User: What surface does this antibody Fv cover on its target, the ATP synthase F1 epsilon subunit from Vampirovibrio?

Target: MLLKIVTPERVVVETEVESFVGKTIDGMIGIQSRHIPLVTPLTVGIMSYTQNGQKYPLAVMGGLLSTDGKQVTVLTDAAELSREIDSVRATRAKERAEAELRQLSDRREIAQAQESLARALTRLKLVNGKKG

Starting design: VH: QVQLQQSGAELARPGASVKLSCKATGYKFKLYLIQWVKQRPGQGMEWIGAIVPLLDTTRYTQKFKGKATLTADKSSSTAFMQLRSLASEDSAVYYCARGLSLSSSFGLSYWGQGTTLTVSS VL: QAVVTQESALTTSPGETVTLTCRSSTGAVKALHYANWVQEKPDHLFTGLIGGTSNRVPGVPARFSGSLIGDKAALTITGAQTEDEAIYFCALLYSTYWVFGGGTKLTVL

Backbone model:
């Protein structure tokens, strides 16, 4: 089945895959050829596709998943393959968000810092998990 | 600047059909979920369903399956909702809406101005 | 079918802080419900205020904030103004569909 992962700026992935595993609000979901039609929100997390028997993880920063059984499409603000992640920058972003959280009292500012931290942690998890 | 411009007021007879439009500007229309909402006078809001314009994939609340049909024309950046077999309970203001971003695409953040539908016997 | 419940009406004064709440019949409201807050002014003028529990829509004044308080989603207006007199709807996402609350009429005297 065709996997297409699209951001406003670019097509991150467009290739034939055996399966896709995404993270939804209800948990992990696996998509294969002939899956029933579906449109569902995706959360921030590590997702993956399988191609030629190998699993390829990627970070997806929320969005939606749509499938018609022949194609699976992910629309998101950001998706990154592990080779695209600068681990030094991601570590500094995590440290900044943690420092901000220790000092913030405004609920809006806290929620924004937590969202930034979740994105940074997701990127670091992808990079560290690939090595492991 | 995200803008959703809806078609003008409609007057229809019972049993007829109507097609409402929602023209999008200021963003890449085909990538963003367009959602439709019904508001009757003095009543709450009801979510009707959504369309992904890039894929023409749709989702409806059970109440509106068979009543509403959502379509999109990517070349004109316009979403449509057809309502069939009109009855007095279909008289309402209908809105299209879009989320904040692709990562928050299911949200209801940018709204059209609404289209008033009156079904008169 | 889930039911979303809001206060029917609240009264505040200019400069005061007021909090509107949004409760789910299915249990505690969580981040996965993606709480949205929408303001309705006369002639069906709808403005999105908050998406995803706490994310303010661009152009919305900083006095509007969203959060989770206890088991509910909350919209807080810090330093209410007379132009904030409106009906405020919350909406909660249940997997792939939205349910709206009945709306809160906010009066600013």
């Amino acid at each position: 089945m065709l996997l297409k992962i699209v951001t406003p700026e670019r097509v991150v992935v467009e290739t034939e895959v055996e399966s896709f595993v995404g993270k939804t609000i209800d948990g992990m979901i696996g998509i294969q050829s002939r899956h029933i039609p579906l449109v569902t929100p995706l959360t921030v997390g590590i997702m993956s596709y399988t191609q030629n028997g190998q699993k390829y993880p990627l970070a997806v920063m929320g969005g939606l998943l749509s499938t018609d059984g022949k194609q699976v499409t992910v629309l998101t603000d950001a998706a990154e393959l592990s080779r695209e992640i600068d681990s030094v920058r991601a570590t500094r972003a995590k440290e900044r968000a943690e420092a901000e959280l220790r000092q913030l009292s405004d609920r809006r500012e806290i929620a924004q810092a937590q969202e930034s931290l979740a994105r940074a942690l997701t990127r670091l998890k992808l990079v560290n998990g690939k090595k492991g | 600047q995200v803008q959703l411009q809806q078609s003008g007021a409609e007057l229809a007879r019972p049993g007829a059909s109507v097609k409402l439009s929602c023209k999008a500007t200021g963003y890449k229309f085909k990538l963003y979920l367009i959602q439709w909402v019904k508001q009757r006078p003095g009543q709450g809001m009801e979510w009707i369903g959504a369309i992904v314009p890039l894929l023409d994939t749709t989702r409806y609340t059970q109440k509106f399956k068979g009543k509403a049909t959502l379509t999109a024309d990517k070349s004109s950046s316009t979403a449509f909702m057809q309502l069939r077999s009109l009855a007095s309970e279909d008289s309402a203001v209908y809105y299209c809406a879009r989320g904040l971003s692709l990562s928050s695409s299911f949200g209801l953040s940018y709204w059209g101005q609404g289209t008033t539908l009156t079904v008169s016997s | 079918q889930a039911v979303v419940t809001q206060e029917s009406a609240l009264t505040t004064s200019p400069g005061e802080t007021v909090t509107l709440t949004c409760r789910s019949s299915t249990g505690a409201v969580k981040a996965l419900h993606y709480a949205n807050w929408v303001q309705e002014k006369p002639d069906h003028l709808f403005t999105g205020l908050i998406g995803g529990t706490s994310n303010r829509v661009p152009g919305v004044p900083a006095r509007f904030s969203g959060s989770l308080i206890g088991d509910k989603a909350a919209l807080t207006i810090t330093g209410a103004q007379t132009e904030d007199e409106a009906i405020y709807f919350c909406a909660l996402l249940y997997s792939t569909y939205w349910v709206f609350g009945g709306g809160t009429k906010l009066t600013v005297l």

Reply: The heavy chain covers strands and loops around target Val39, Leu64 and Asp77, while the light chain spans Ile25 and the helix carrying Arg108. Numbering is sequential along each chain. All structures and outcomes here are computed predictions, untested by experiment.

User: With heavy-chain L33H and light-chain S95R, does the first trial hold the target as well as the start?

Reply: No, it is predicted to hold less well. His33 rests against target Leu64, and Arg95 turns a hydrogen bond with target Asp26 into a salt bridge. Lost contacts with target Ser66 and Thr40 may outweigh these gains.

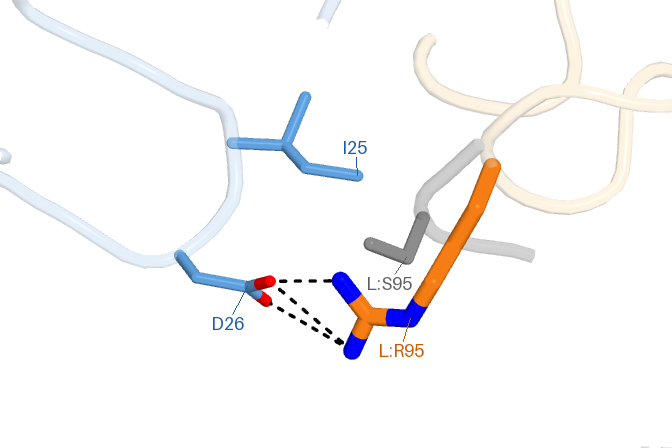
Light-chain S95R beside target Ile25 and Asp26, with old side chain gray, new orange and target blue. The close-ups each come from a single predicted structure, whose polar contacts are dashed; some don't hold up in repeat predictions, and the text doesn't count them.

User: How does heavy-chain T57I with S101T compare with the parent sequence, our best so far?

Reply: Its predicted affinity falls far short. Thr101 keeps the hydrogen bond to target Asp77, but Ile57 has no hydroxyl for target Ser66. Neither substitution can be blamed alone.

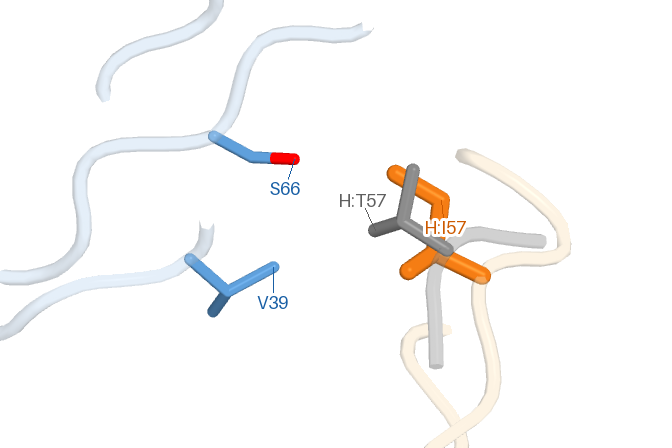
Heavy-chain T57I near target Val39 and Ser66.

User: Is heavy-chain S103H a downgrade?

Reply: Yes, a predicted downgrade. Ser103, in CDR-H3, hydrogen-bonds with target Met61, Gly63 and Asp77. Histidine keeps only a backbone bond to Asp77, probably because its ring is too bulky here.

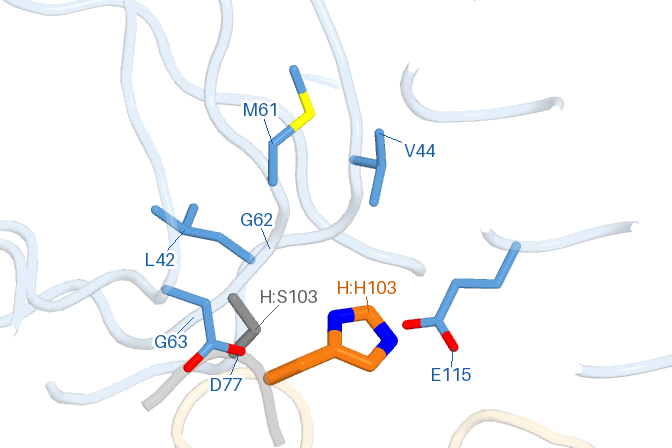
Heavy-chain S103H near target Met61, Gly63 and Asp77.

User: Does light-chain S54A bind tighter or looser?

Reply: Neither; predicted affinity is about the same. Both side chains only graze the target helix near Arg108, so the hydroxyl seems dispensable.

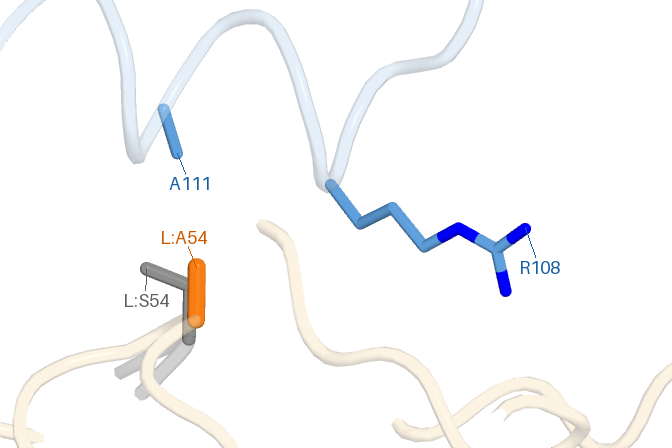
Light-chain S54A near target Arg108 and Ala111.

User: Does light-chain Y34R hold on as well?

Reply: Yes, and even better in the prediction, so it becomes the parent sequence. In CDR-L1, tyrosine lay against target Ile25, whereas arginine hydrogen-bonds to the backbone of target Leu42. Its long, flexible donor side chain plausibly suits that role. Light-chain Asn55 also gains a bond to target Glu115.

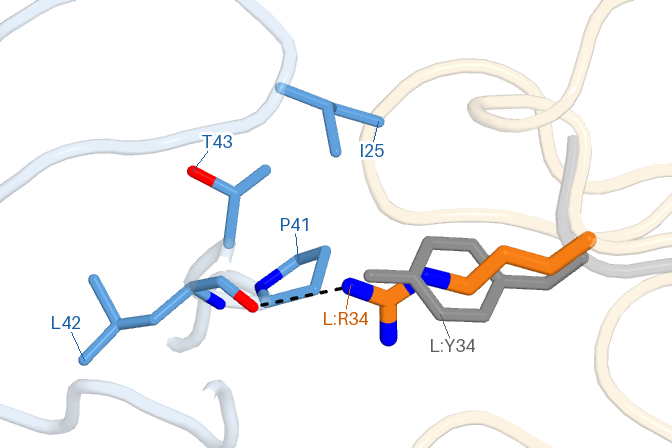
Light-chain Y34R near target Ile25 and Leu42.

User: How does light-chain L32K compare?

Reply: It closely matches the parent sequence in predicted affinity and is not kept. Lysine mostly gives up leucine's contact with target Ile25, which apparently matters little.

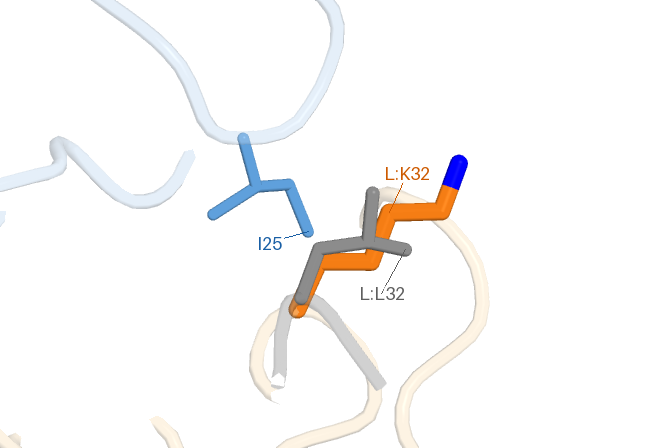
Light-chain L32K near target Ile25.

User: Is heavy-chain L31V a downgrade?

Reply: Yes, a large predicted one. Leu31 only brushes target Val6, Thr7, Pro8 and Leu75, and shorter valine misses Thr7 and Pro8. Heavy-chain Leu102 also loses target Leu75, and Ser103 its bond to target Thr76, suggesting that Leu31 braces CDR-H3.

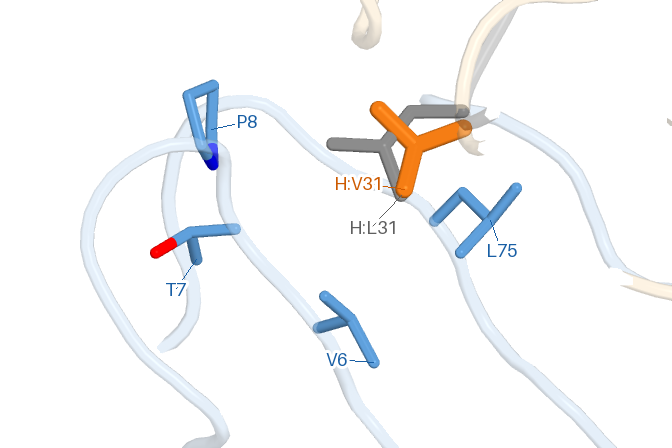
Heavy-chain L31V near target Val6, Thr7, Pro8 and Leu75.

User: Is heavy-chain L55T with light-chain L32K tighter or looser?

Reply: Tighter, as modelled, and both enter the parent sequence. Thr55, in CDR-H2, keeps leucine's contact with target Thr73 and adds a hydrogen bond to target Ser66. Since L32K alone was neutral, the gain probably comes from matching threonine to this polar patch.

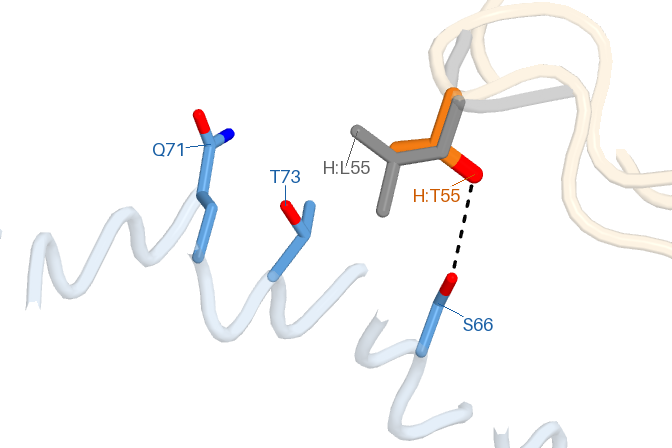
Heavy-chain L55T near target Ser66 and Thr73.

User: Does heavy-chain S101H hold on as well?

Reply: Yes, just as well by prediction, and the parent sequence stays. Histidine leans against target Asp77 instead of hydrogen-bonding to it, so that bond appears replaceable.

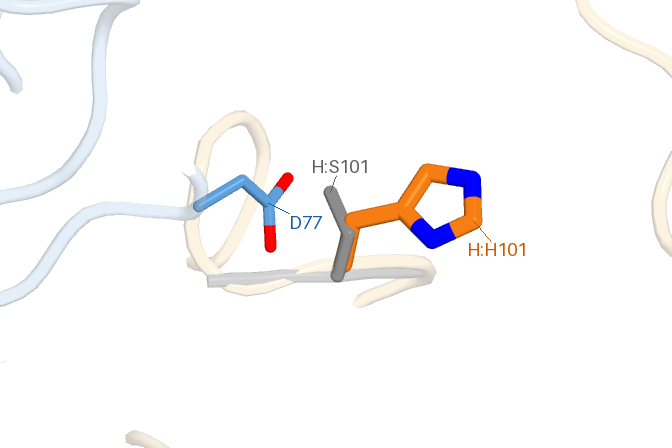
Heavy-chain S101H beside target Asp77.

User: How does heavy-chain S103R compare?

Reply: It falls short in predicted affinity. Like histidine, arginine retains only the backbone bond to target Asp77, and it also brings positive charge near target Arg119. Heavy-chain Leu102 again loses target Thr7 and Leu75, consistent with bulk displacing the loop.

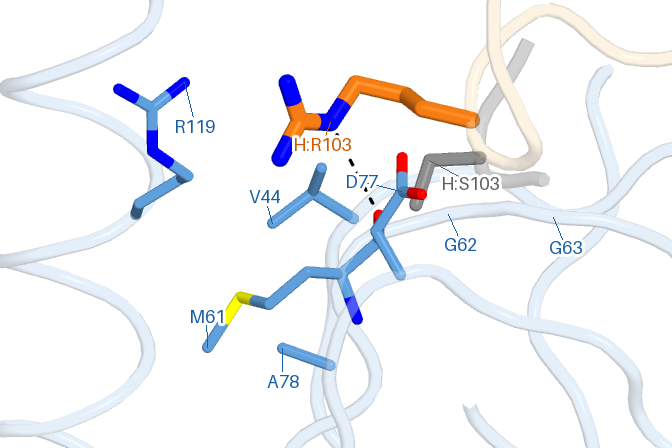
Heavy-chain S103R near target Gly63, Asp77 and Arg119.

User: Is light-chain G52S a downgrade?

Reply: No, essentially a lateral move in the prediction, and it is not kept. Glycine skims target Glu115, while serine makes no stable contact. Light-chain Asn55 loses its bond to Glu115 at little apparent cost.

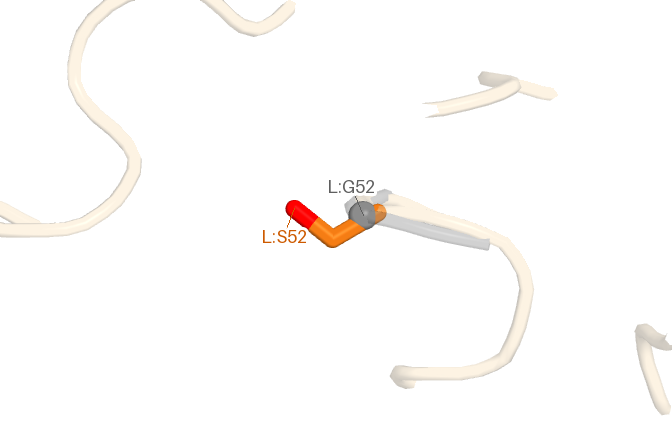
Light-chain G52S, with no target residue close enough to draw.

User: Is heavy-chain L102Y with S103A tighter or looser?

Reply: Far looser, as computed. Tyr102 keeps leucine's contacts and adds a backbone bond to target Gly63, but Ala103 retains only its backbone bond to target Asp77. Losing the serine hydroxyl is a plausible cause, though tyrosine's bulk may contribute.

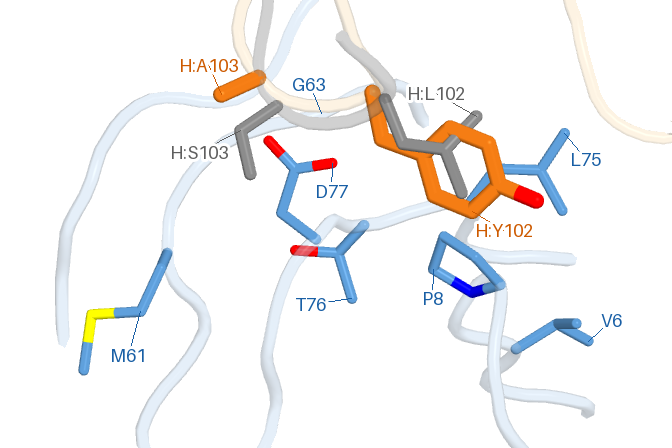
Heavy-chain L102Y and S103A near target Pro8, Gly63 and Asp77.

User: Does heavy-chain T57V with light-chain V57T hold on as well?

Reply: Yes, and even better by prediction, so both join the parent sequence. Heavy-chain Val57 gives up the bond to target Ser66, stays against target Val39 and reaches target Asp68. With heavy-chain Thr55 bonding to Ser66, a nonpolar group may now suit this spot. Light-chain position 57 has no stable target contact either way, but the substitutions' effects cannot be separated.

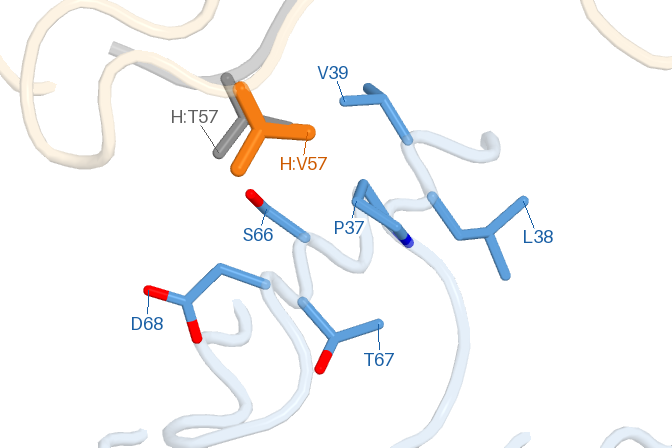
Heavy-chain T57V near target Val39, Ser66 and Asp68.

User: How does heavy-chain S105M with F106L compare?

Reply: It falls far short in predicted affinity. Met105 gains contact with target Leu64 and Leu75, but Leu106 loses target Val39 and Thr40, which phenylalanine's broad ring covered. Light-chain Arg34 also loses its bond to target Leu42.

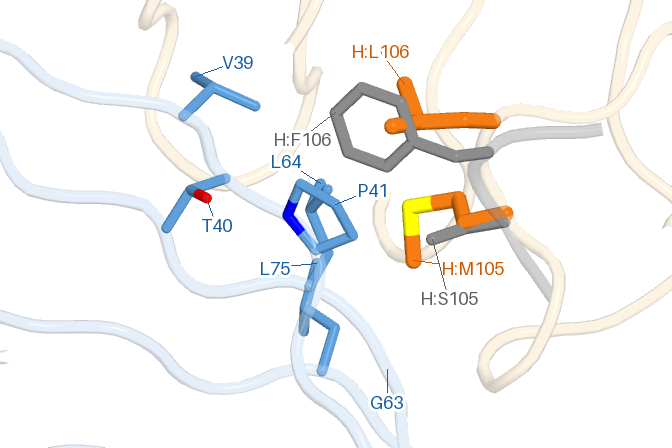
Heavy-chain S105M and F106L near target Val39, Pro41 and Leu64.

User: Is heavy-chain K28R with V57I a downgrade?

Reply: No, a predicted lateral move, and neither is kept. Arg28 preserves lysine's hydrogen bond to the backbone of target Pro8. Ile57 adds contact with target Ser66 and Thr67 without evident benefit. Isoleucine seems tolerable here, so its earlier poor showing may reflect S101T or the absence of heavy-chain Thr55.

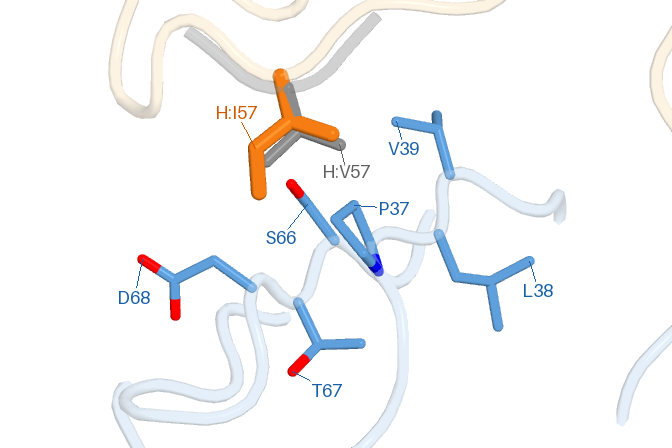
Heavy-chain V57I near target Val39, Ser66, Thr67 and Asp68.

User: Is heavy-chain S105Y with F106L tighter or looser?

Reply: Far looser, as modelled. Tyr105 meets target Pro41 and Gly63, but Leu106 keeps only Pro41, and light-chain Arg34 again loses its bond. Both F106L trials also enlarge position 105, so the missing ring, crowding or both could be responsible.

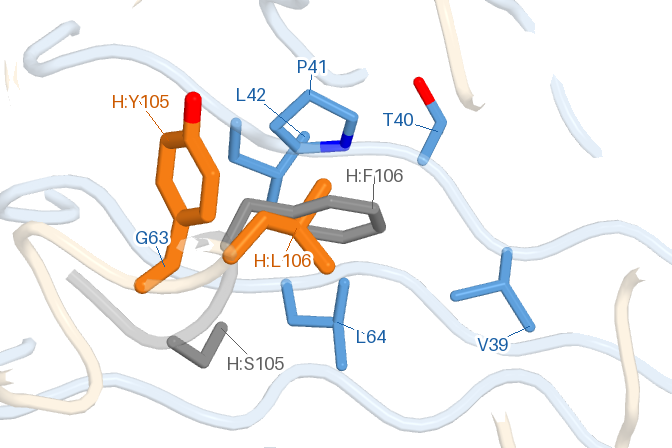
Heavy-chain S105Y and F106L near target Pro41, Gly63 and Leu64.

User: Which design is best overall?

Reply: The one carrying heavy-chain L55T and T57V with light-chain L32K, Y34R and V57T. It is predicted to bind far better than the start, with a confidently modelled interface.

Final design: VH: QVQLQQSGAELARPGASVKLSCKATGYKFKLYLIQWVKQRPGQGMEWIGAIVPLTDVTRYTQKFKGKATLTADKSSSTAFMQLRSLASEDSAVYYCARGLSLSSSFGLSYWGQGTTLTVSS VL: QAVVTQESALTTSPGETVTLTCRSSTGAVKAKHRANWVQEKPDHLFTGLIGGTSNRTPGVPARFSGSLIGDKAALTITGAQTEDEAIYFCALLYSTYWVFGGGTKLTVL

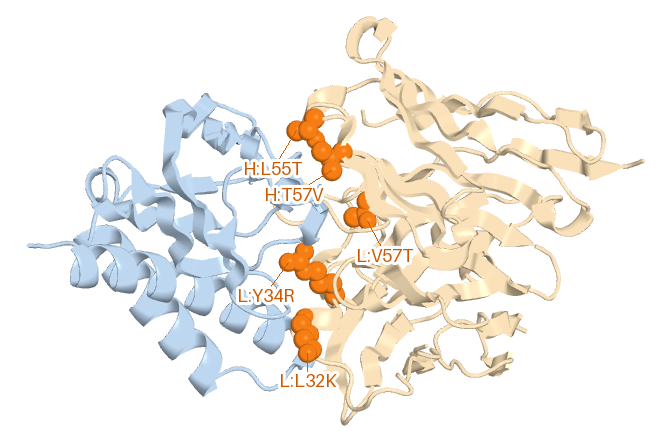
The final complex, with target pale blue, binder pale orange and side chains that differ from the start as orange spheres.

User: What does this target want from a binder?

Reply: The predictions favor a heavy-chain core with Leu102 against target Pro8 and Leu75, a small, hydrogen-bonding Ser103 beside target Asp77, and aromatic Phe106 across target Val39, Pro41 and Leu64, apparently supported by Leu31.

Around that core, they favor heavy-chain Thr55 bonding to target Ser66, light-chain Arg34 bonding to the backbone of target Leu42 and, less certainly, a nonpolar heavy-chain residue 57 against target Val39. Heavy-chain position 101 and light-chain positions 32, 52 and 54 tolerate the substitutions tried.

In the heavy chain, the predictions argue against shortening Leu31, putting bulk at 103, pairing L102Y with S103A, or enlarging 105 while shrinking 106. Extra contacts offer little predicted benefit when the core loses its own.